The target was a DUF4365 domain-containing protein from Planctomycetia, or possibly one domain of it: MGTEDTGSRGEAECHILLSELCGRRDPLFRPQFLGDKHPALDFLVILLDRPEFYFFVQVKATRLGYTKNPRRLRVSLEQAEVDQLVACPAPTYLVGVDAAARGVGYLLSVNEPRRRVASLTTKFPIDSTLLLDLQDEVVAFWTTQHTRLRNSRFRE

The starting design was a 78-residue minibinder: SSPRFRRRWLRPAERFLRAFFRYLFRMGDATADLLRHFAKAFADIWARIAEKRGDPELAKRVRRALKRVYRRYLRRLQ

Structure prediction before any mutation:
């Protein structure tokens, strides 16, 4: 039995998580993997119902599990990566994937200025409710023509 | 397709790529390879949307328009 690449599994799992149907015939989003061309942006994600609207995702994955008290996924986002996401002129998010499980990931807004992420909160698990709320947030951003998202529902 | 429909899709695609390229230059991240990669990625997405709506001429126009944006910003690297 071969060893899986945690990063590649994380990218595949992120694509699956973002492709959830949410009780619909078509998913909310179309994720497009950007390859290794930009150090902080892994996916461009298009809203299928409003394809003129989009957001970006950086993916981090781990098999090392969670901290204790509080319980946080053991992925990190360094200050340089945070700064690139915060500066991006579109909504930007960190997706942390528990690579030791299936279908388990968490979302965090990286739009407001902040310090590096030492570990990832588990307060925002990716599920249908979160994805519907995420779509609403992204639509609201683009319809108000802001250049930077502030007060995301998914900040900590 | 109507001119109004093409304005709804073509101009947003150009605007988004230009905004993203301005961001890359502002952050000091702009390289020829990165500009080419994102121009292609945006063109493929928006052209596919146009094709899915049954407008292959709009798809061609989207690709051509985004290539022009790419070439404009590529010159800024020189």
């Amino acid at each position: 039995m071969g060893t899986e690449d945690t990063g590649s599994r994380g990218e595949a799992e992120c694509h699956i998580l973002l492709s959830e149907l949410c009780g619909r015939r078509d998913p909310l989003f179309r994720p497009q993997f950007l390859g290794d061309k930009h150090p902080a942006l892994d996916f461009l994600v298009i809203l299928l119902d409003r394809p003129e609207f989009y957001f970006f995702v950086q993916v981090k994955a781990t098999r090392l599990g969670y901290t204790k008290n509080p319980r946080r996924l053991r992925v990190s986002l360094e200050q340089a990566e945070v700064d690139q996401l915060v500066a991006c002129p579109a909504p930007t998010y960190l997706v942390g994937v528990d690579a030791a499980a299936r279908g388990v990931g968490y979302l965090l807004s990286v739009n407001e200025p902040r310090r590096r992420v030492a570990s990832l909160t588990t307060k925002f698990p990716i599920d249908s409710t979160l994805l519907l709320d995420l779509q609403d947030e992204v639509v609201a951003f683009w319809t108000t023509q802001h250049t930077r998202l502030r007060n995301s529902r998914f900040r900590e | 397709s109507s001119p109004r429909f093409r304005r709804r899709w073509l101009r947003p695609a150009e605007r988004f790529l230009r905004a993203f390229f301005r961001y890359l230059f502002r952050m000091g991240d702009a390289t020829a390879d990165l500009l080419r990669h994102f121009a292609k990625a945006f063109a493929d997405i928006w052209a596919r949307i146009a094709e899915k709506r049954g407008d292959p001429e709009l798809a061609k126009r989207v690709r051509r328009a985004l290539k022009r944006v790419y070439r404009r910003y590529l010159r800024r690297l020189q």

The site centred on hydrophobic target residues in the strands and adjoining loops, including Leu34, Leu41, Leu44, Ile46, Tyr54 and Phe56. Around them lay Lys37 and His38, the stretch from Gln84 to Pro89, and a loop carrying Pro51 and Glu52. The binder covered this surface with two helices and their connecting loop. All structures and binding effects were computed with a model, and none was measured.

Mutant 1 changed Leu24 to Tyr in the binder's first helix, and the predicted effect was negative. Leucine had only grazed target His38, and the tyrosine version could not be placed reliably on the target. The ring may have been too bulky here. The starting design remained the template, the best design so far.

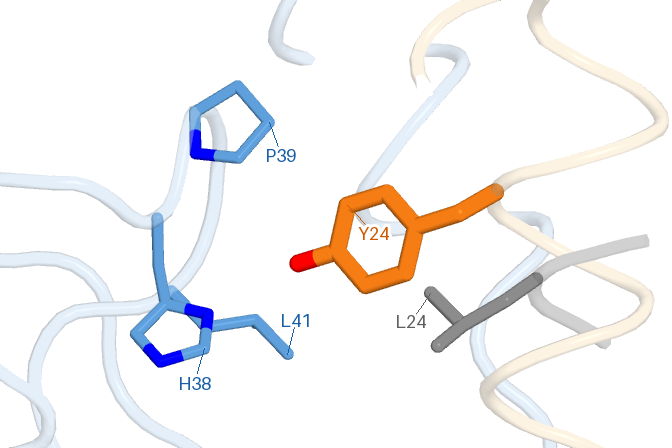
Leu24 to Tyr, with the old side chain in gray, the new one in orange, and target His38, Pro39 and Leu41 in blue. These views use one predicted model apiece and draw its polar contacts as dashes; the discussion ignores those that don't recur across predictions.

Mutant 2, Tyr23 to Leu in the same helix, scored below the template and was dropped. Tyrosine had hydrogen-bonded to the backbone of target Gln84 and rested against Ala87, Cys88 and Pro89. The mutant's binding mode was uncertain, but leucine lacks both the hydroxyl and the flat ring, a plausible reason for the loss.

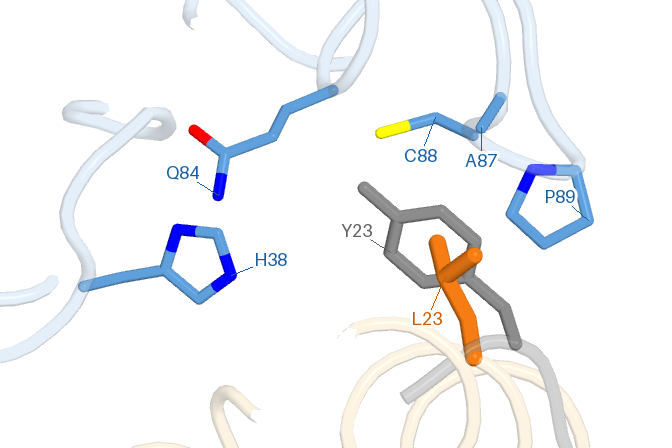
Tyr23 to Leu, with target His38, Gln84, Ala87, Cys88 and Pro89.

Mutant 3 changed Asp29 to Gln in the binder's loop, and predicted affinity increased. Glutamine kept the hydrogen bonds to target His38 and Gln84 and added packing against His38. A neutral amide, able to both donate and accept hydrogen bonds, may have suited this polar edge better than a charged carboxylate. This became the template.

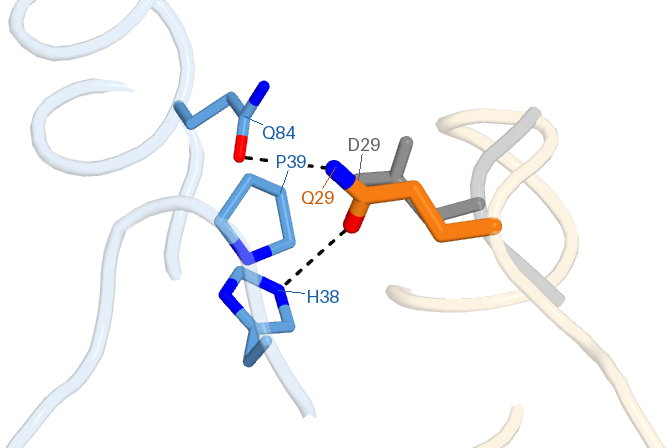
Asp29 to Gln, with target His38, Pro39 and Gln84.

With Ile45 to Asn in the second helix, mutant 4 scored about level with the template. Asparagine still touched target Ile46, and it also met Pro51 and hydrogen-bonded to its backbone. That bond may only have repaid the cost of burying a polar group. The change was not kept.

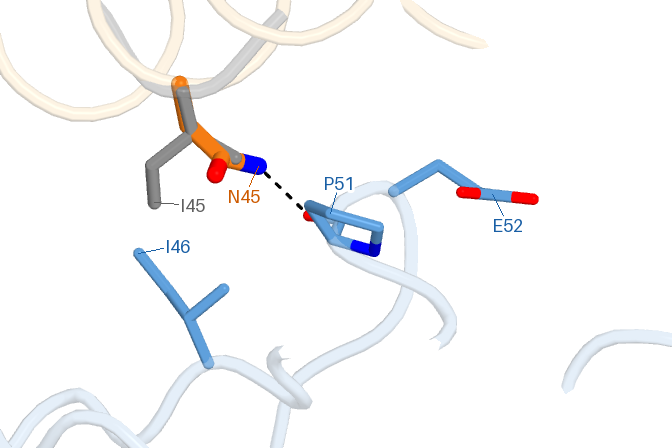
Ile45 to Asn near target Ile46, Pro51 and Glu52, with the old binder overlaid on the new pose.

Mutant 5 changed Phe38 to Tyr in the second helix, and computed binding went down. Both rings lay against target Leu34, so the contacts gave no clear explanation. The added hydroxyl was possibly unwelcome beside a hydrophobic side chain. Phenylalanine stayed.

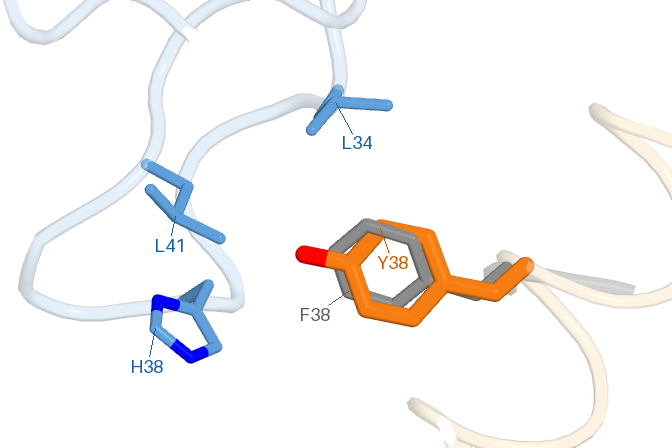
Phe38 to Tyr, with target Leu34, His38 and Leu41.

Mutant 6, Tyr23 to Ile, scored far below the template and was set aside. No dependable pose emerged. Isoleucine could not supply tyrosine's hydrogen bond to the target Gln84 backbone, and its short, beta-branched shape was probably a poor substitute for a ring spanning Ala87 to Pro89.

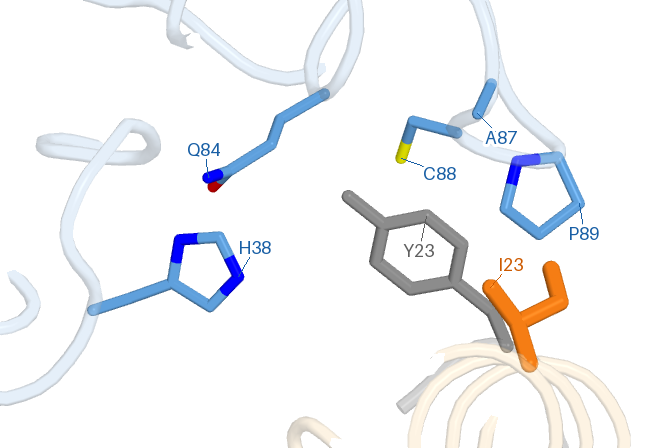
Tyr23 to Ile, overlaid on the earlier design's pose, with target His38, Gln84, Ala87, Cys88 and Pro89.

Mutant 7 changed Trp9 to Gly early in the first helix, leaving predicted affinity essentially unchanged. Tryptophan had leaned on target Glu52, whereas glycine made no lasting contact. That interaction apparently contributed little in this template, which kept its tryptophan.

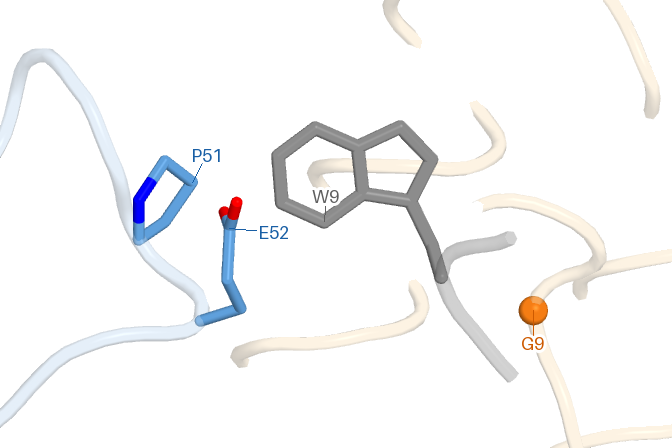
Trp9 to Gly, with target Pro51 and Glu52.

Mutant 8 combined Trp46 to Val, Ile49 to Ala and Lys52 to Asn in the second helix, and the predicted effect was neutral. Valine lost tryptophan's contact with target Glu52, alanine still reached target Pro51, and binder position 52 had no stable partner either way. Elsewhere, binder Phe16 met target Phe56, and binder Arg8 approached the similarly charged target Arg50. The individual effects could not be separated, and none of the changes was kept.

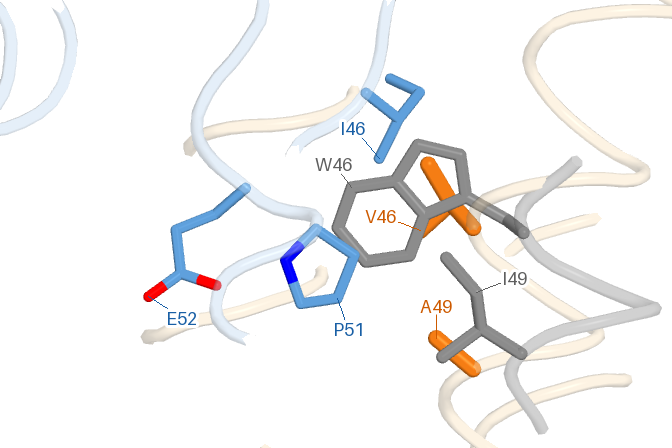
Ile49 to Ala and Trp46 to Val, with target Ile46, Pro51 and Glu52.

Mutant 9 changed Phe16 to Ala in the first helix, and computed binding went up. The large ring had only brushed target Tyr54, while alanine packed against it, suggesting that a small side chain let the helix seat better. Binder Pro12 and Arg8 gained packing and a salt bridge, respectively, with target Glu52, although Arg8 also neared target Arg50. Binder Trp46 and Ile49 lost their contacts with that target loop. Ala16 was carried forward.

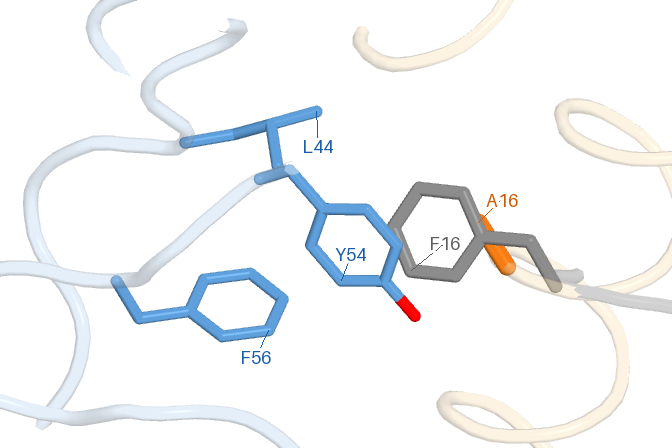
Phe16 to Ala, with target Leu44, Tyr54 and Phe56.

Mutant 10, Ile45 to Gly, scored above the template and replaced it. Isoleucine had contacted target Arg30, Gln32 and Ile46, whereas glycine hardly reached Pro51. The binder shifted: its Ala16 gained packing with target Glu52 and a backbone hydrogen bond to Tyr54, and its Gln29 settled against target His38. Binder Arg8 left both target Arg50 and Glu52, and binder Trp9 left target Pro51. Glycine usually costs helix stability, so the benefit may have come from room to reposition.

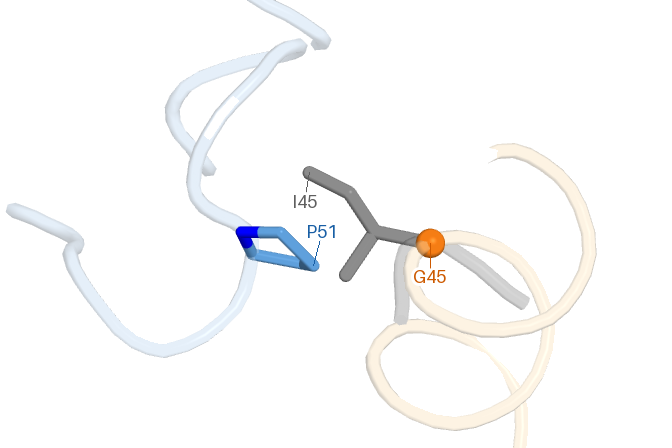
Ile45 to Gly near target Pro51, with the old binder overlaid on the new pose.

Mutant 11 changed Ala16 to Tyr, and predicted affinity decreased sharply. The backbone hydrogen bond to target Tyr54 and the contact with Glu52 survived, but the side chain now lay against target Trp142 instead of Tyr54. The ring probably did not fit where the methyl group had. Alanine stayed.

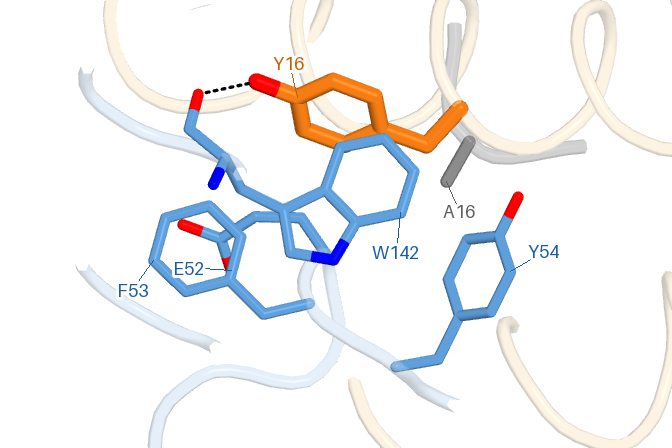
Ala16 to Tyr, with target Glu52, Phe53, Tyr54 and Trp142.

For mutant 12, Tyr23 to Ser, the predicted effect was negative. Serine touched only target Pro89, giving up Ala87, Cys88 and the bond to the Gln84 backbone. Binder Phe20 moved from target Leu41 to Leu44, and binder Gln29 lost its hydrogen bond to target His38. A hydroxyl without the ring's reach seemed insufficient, and tyrosine was retained.

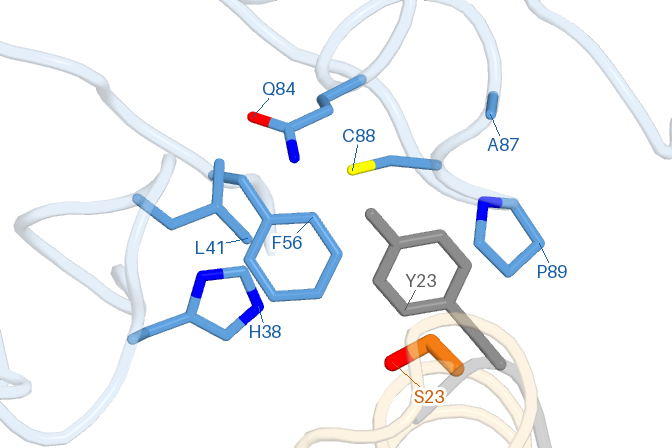
Tyr23 to Ser, with target residues including His38, Gln84, Ala87, Cys88 and Pro89.

Mutant 13 changed Gln29 to Asn, and the predicted effect was positive. The shorter amide kept the hydrogen bond to target His38, lost the one to Gln84, and packed against Pro39 instead of His38. Binder Phe20 traded target Leu41 for Leu44 and gained a backbone hydrogen bond to Tyr54. Binder Tyr23 picked up target Leu41 while releasing Ala87 and the Gln84 backbone. Asparagine may have fitted the loop more compactly, though the many rearrangements obscured the cause. This became the template.

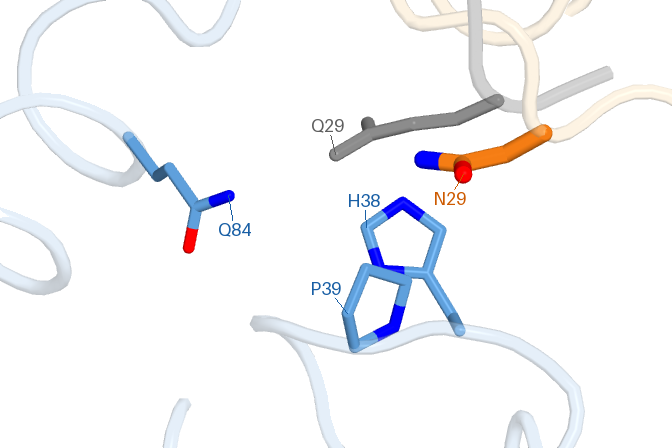
Gln29 to Asn, with target His38, Pro39 and Gln84.

Mutant 14 changed Arg48 to Gly in the second helix, and computed binding held about steady. Arginine had formed salt bridges with target Asp26 and Asp49 and touched Leu48, while glycine merely skimmed target Arg30. The pose shifted, bringing binder Trp9, Ala19 and Phe20 onto target Pro51, Pro89 and Leu41, respectively, as binder Ala16 lost target Glu52 and its bond to Tyr54. Gains and losses may have cancelled. The template was unchanged.

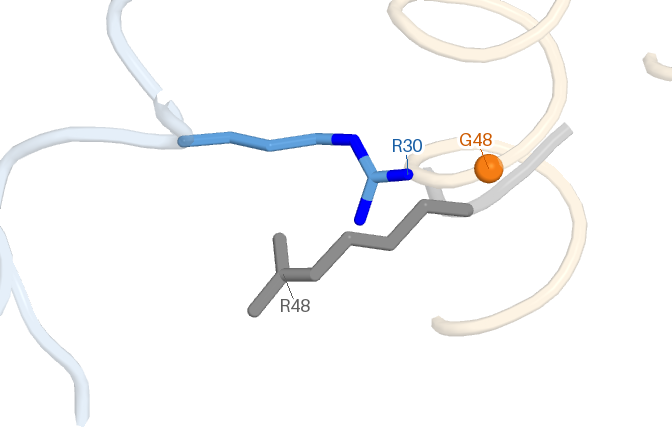
Arg48 to Gly near target Arg30, with the old binder overlaid on the new pose.

Mutant 15, Trp9 to Leu, scored far below the template and was discarded. Neither side chain held a persistent contact with the target, so the contacts did not explain the drop. Glycine had been tolerated here in an earlier template, which argued against a simple need for tryptophan.

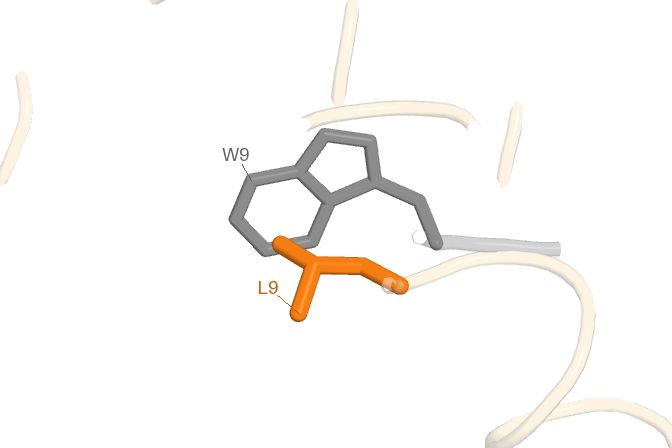
Trp9 to Leu, with no target residue near enough to be shown.

Mutant 16 changed Trp46 to Phe, with no appreciable effect on predicted affinity. Both rings rested on target Pro51 and Glu52, so the smaller aromatic seemed adequate. Binder Lys52 gained a salt bridge to target Asp26, while binder Ala16 and Arg26 lost their hydrogen bonds to the target. Tryptophan stayed.

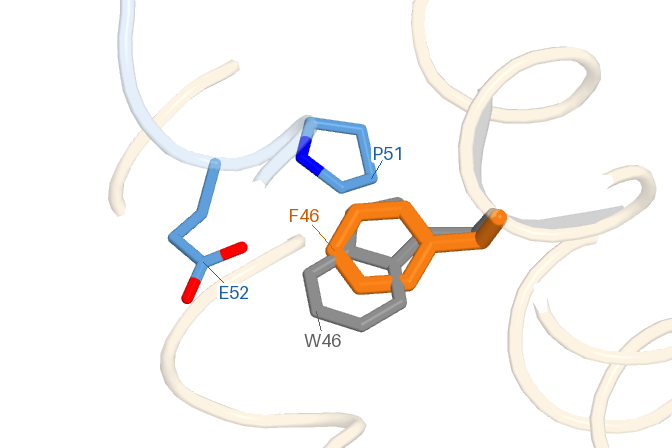
Trp46 to Phe, with target Pro51 and Glu52.

Mutant 17 changed Ala16 to Trp, and computed binding went down steeply. The indole contacted target Glu52, Phe53 and Trp142, but alanine's packing and backbone hydrogen bond with target Tyr54 were gone. The binder moved, and its Phe20 also lost target Leu44 and the bond to Tyr54. As with tyrosine, bulk appeared to push the helix out of place. The mutant was dropped.

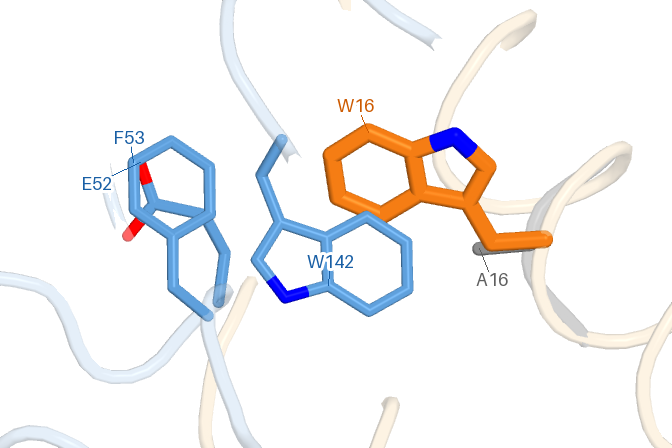
Ala16 to Trp near target Glu52, Phe53 and Trp142, with the old binder overlaid on the new pose.

Mutant 18, Arg26 to Asn late in the first helix, scored about the same as the template. Arginine's hydrogen bond to the target Ala87 backbone disappeared, and asparagine found no regular partner. The bond therefore looked dispensable, but the change was not adopted.

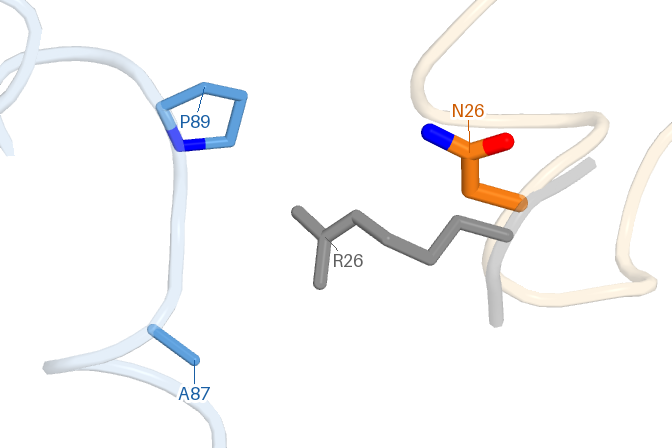
Arg26 to Asn, with target Ala87 and Pro89.

Mutant 19 combined Pro12 to Ala in the first helix with Phe38 to Met and Arg48 to Gly in the second, and predicted affinity increased. Alanine kept proline's contact with target Glu52. Methionine retained target Leu34 but not Gln32 or Leu44, and glycine gave up the salt bridges to target Asp26 and Asp49. The pose shifted, with contact changes much like those of Arg48 to Gly alone. Since that change had been neutral, the gain probably involved one or both of the others, perhaps through a more regular helix or more flexible packing. All three were kept.

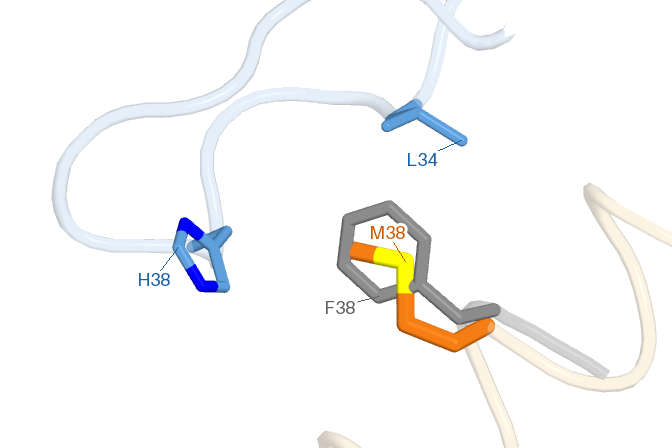
Phe38 to Met near target Leu34 and His38, with the old binder overlaid on the new pose.

Mutant 19 was the best design overall and scored far above the start, with a confidently predicted interface. It differed from the start by Ala12, Ala16, Asn29, Met38, Gly45 and Gly48.

Its sequence was: SSPRFRRRWLRAAERALRAFFRYLFRMGNATADLLRHMAKAFADGWAGIAEKRGDPELAKRVRRALKRVYRRYLRRLQ

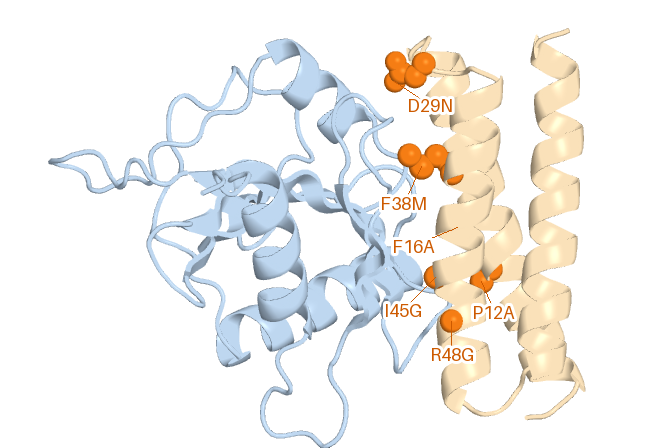
The whole final complex, with the target in pale blue, the binder in pale orange and the side chains that differ from the start as orange spheres.

The predictions favored a binder that covered the target's hydrophobic centre and hydrogen-bonded around its rim. The clearest preference was for tyrosine at binder position 23, whose ring finally lay against target His38 and Ala87 to Pro89 while bonding to His38 and Gln84. Binder Phe20 and Phe42 covered target Leu41, Leu44 and Phe56, and binder Asp33 paired with target Lys37, although these positions were never varied. The predictions also favored alanine at binder position 16 beside target Tyr54, glycine at 45, and a neutral amide at 29, preferably asparagine. Binder Ala12 and Met38 were supported only in combination, while positions 26, 46 and 48 tolerated the substitutions tried.

The changes to avoid, by these predictions, were aromatic bulk at binder position 16, leucine, isoleucine or serine at 23, tyrosine at 24 or 38, and, for unclear reasons, leucine at 9. Leaving the helices room to settle appeared to matter more than filling every position with a large side chain.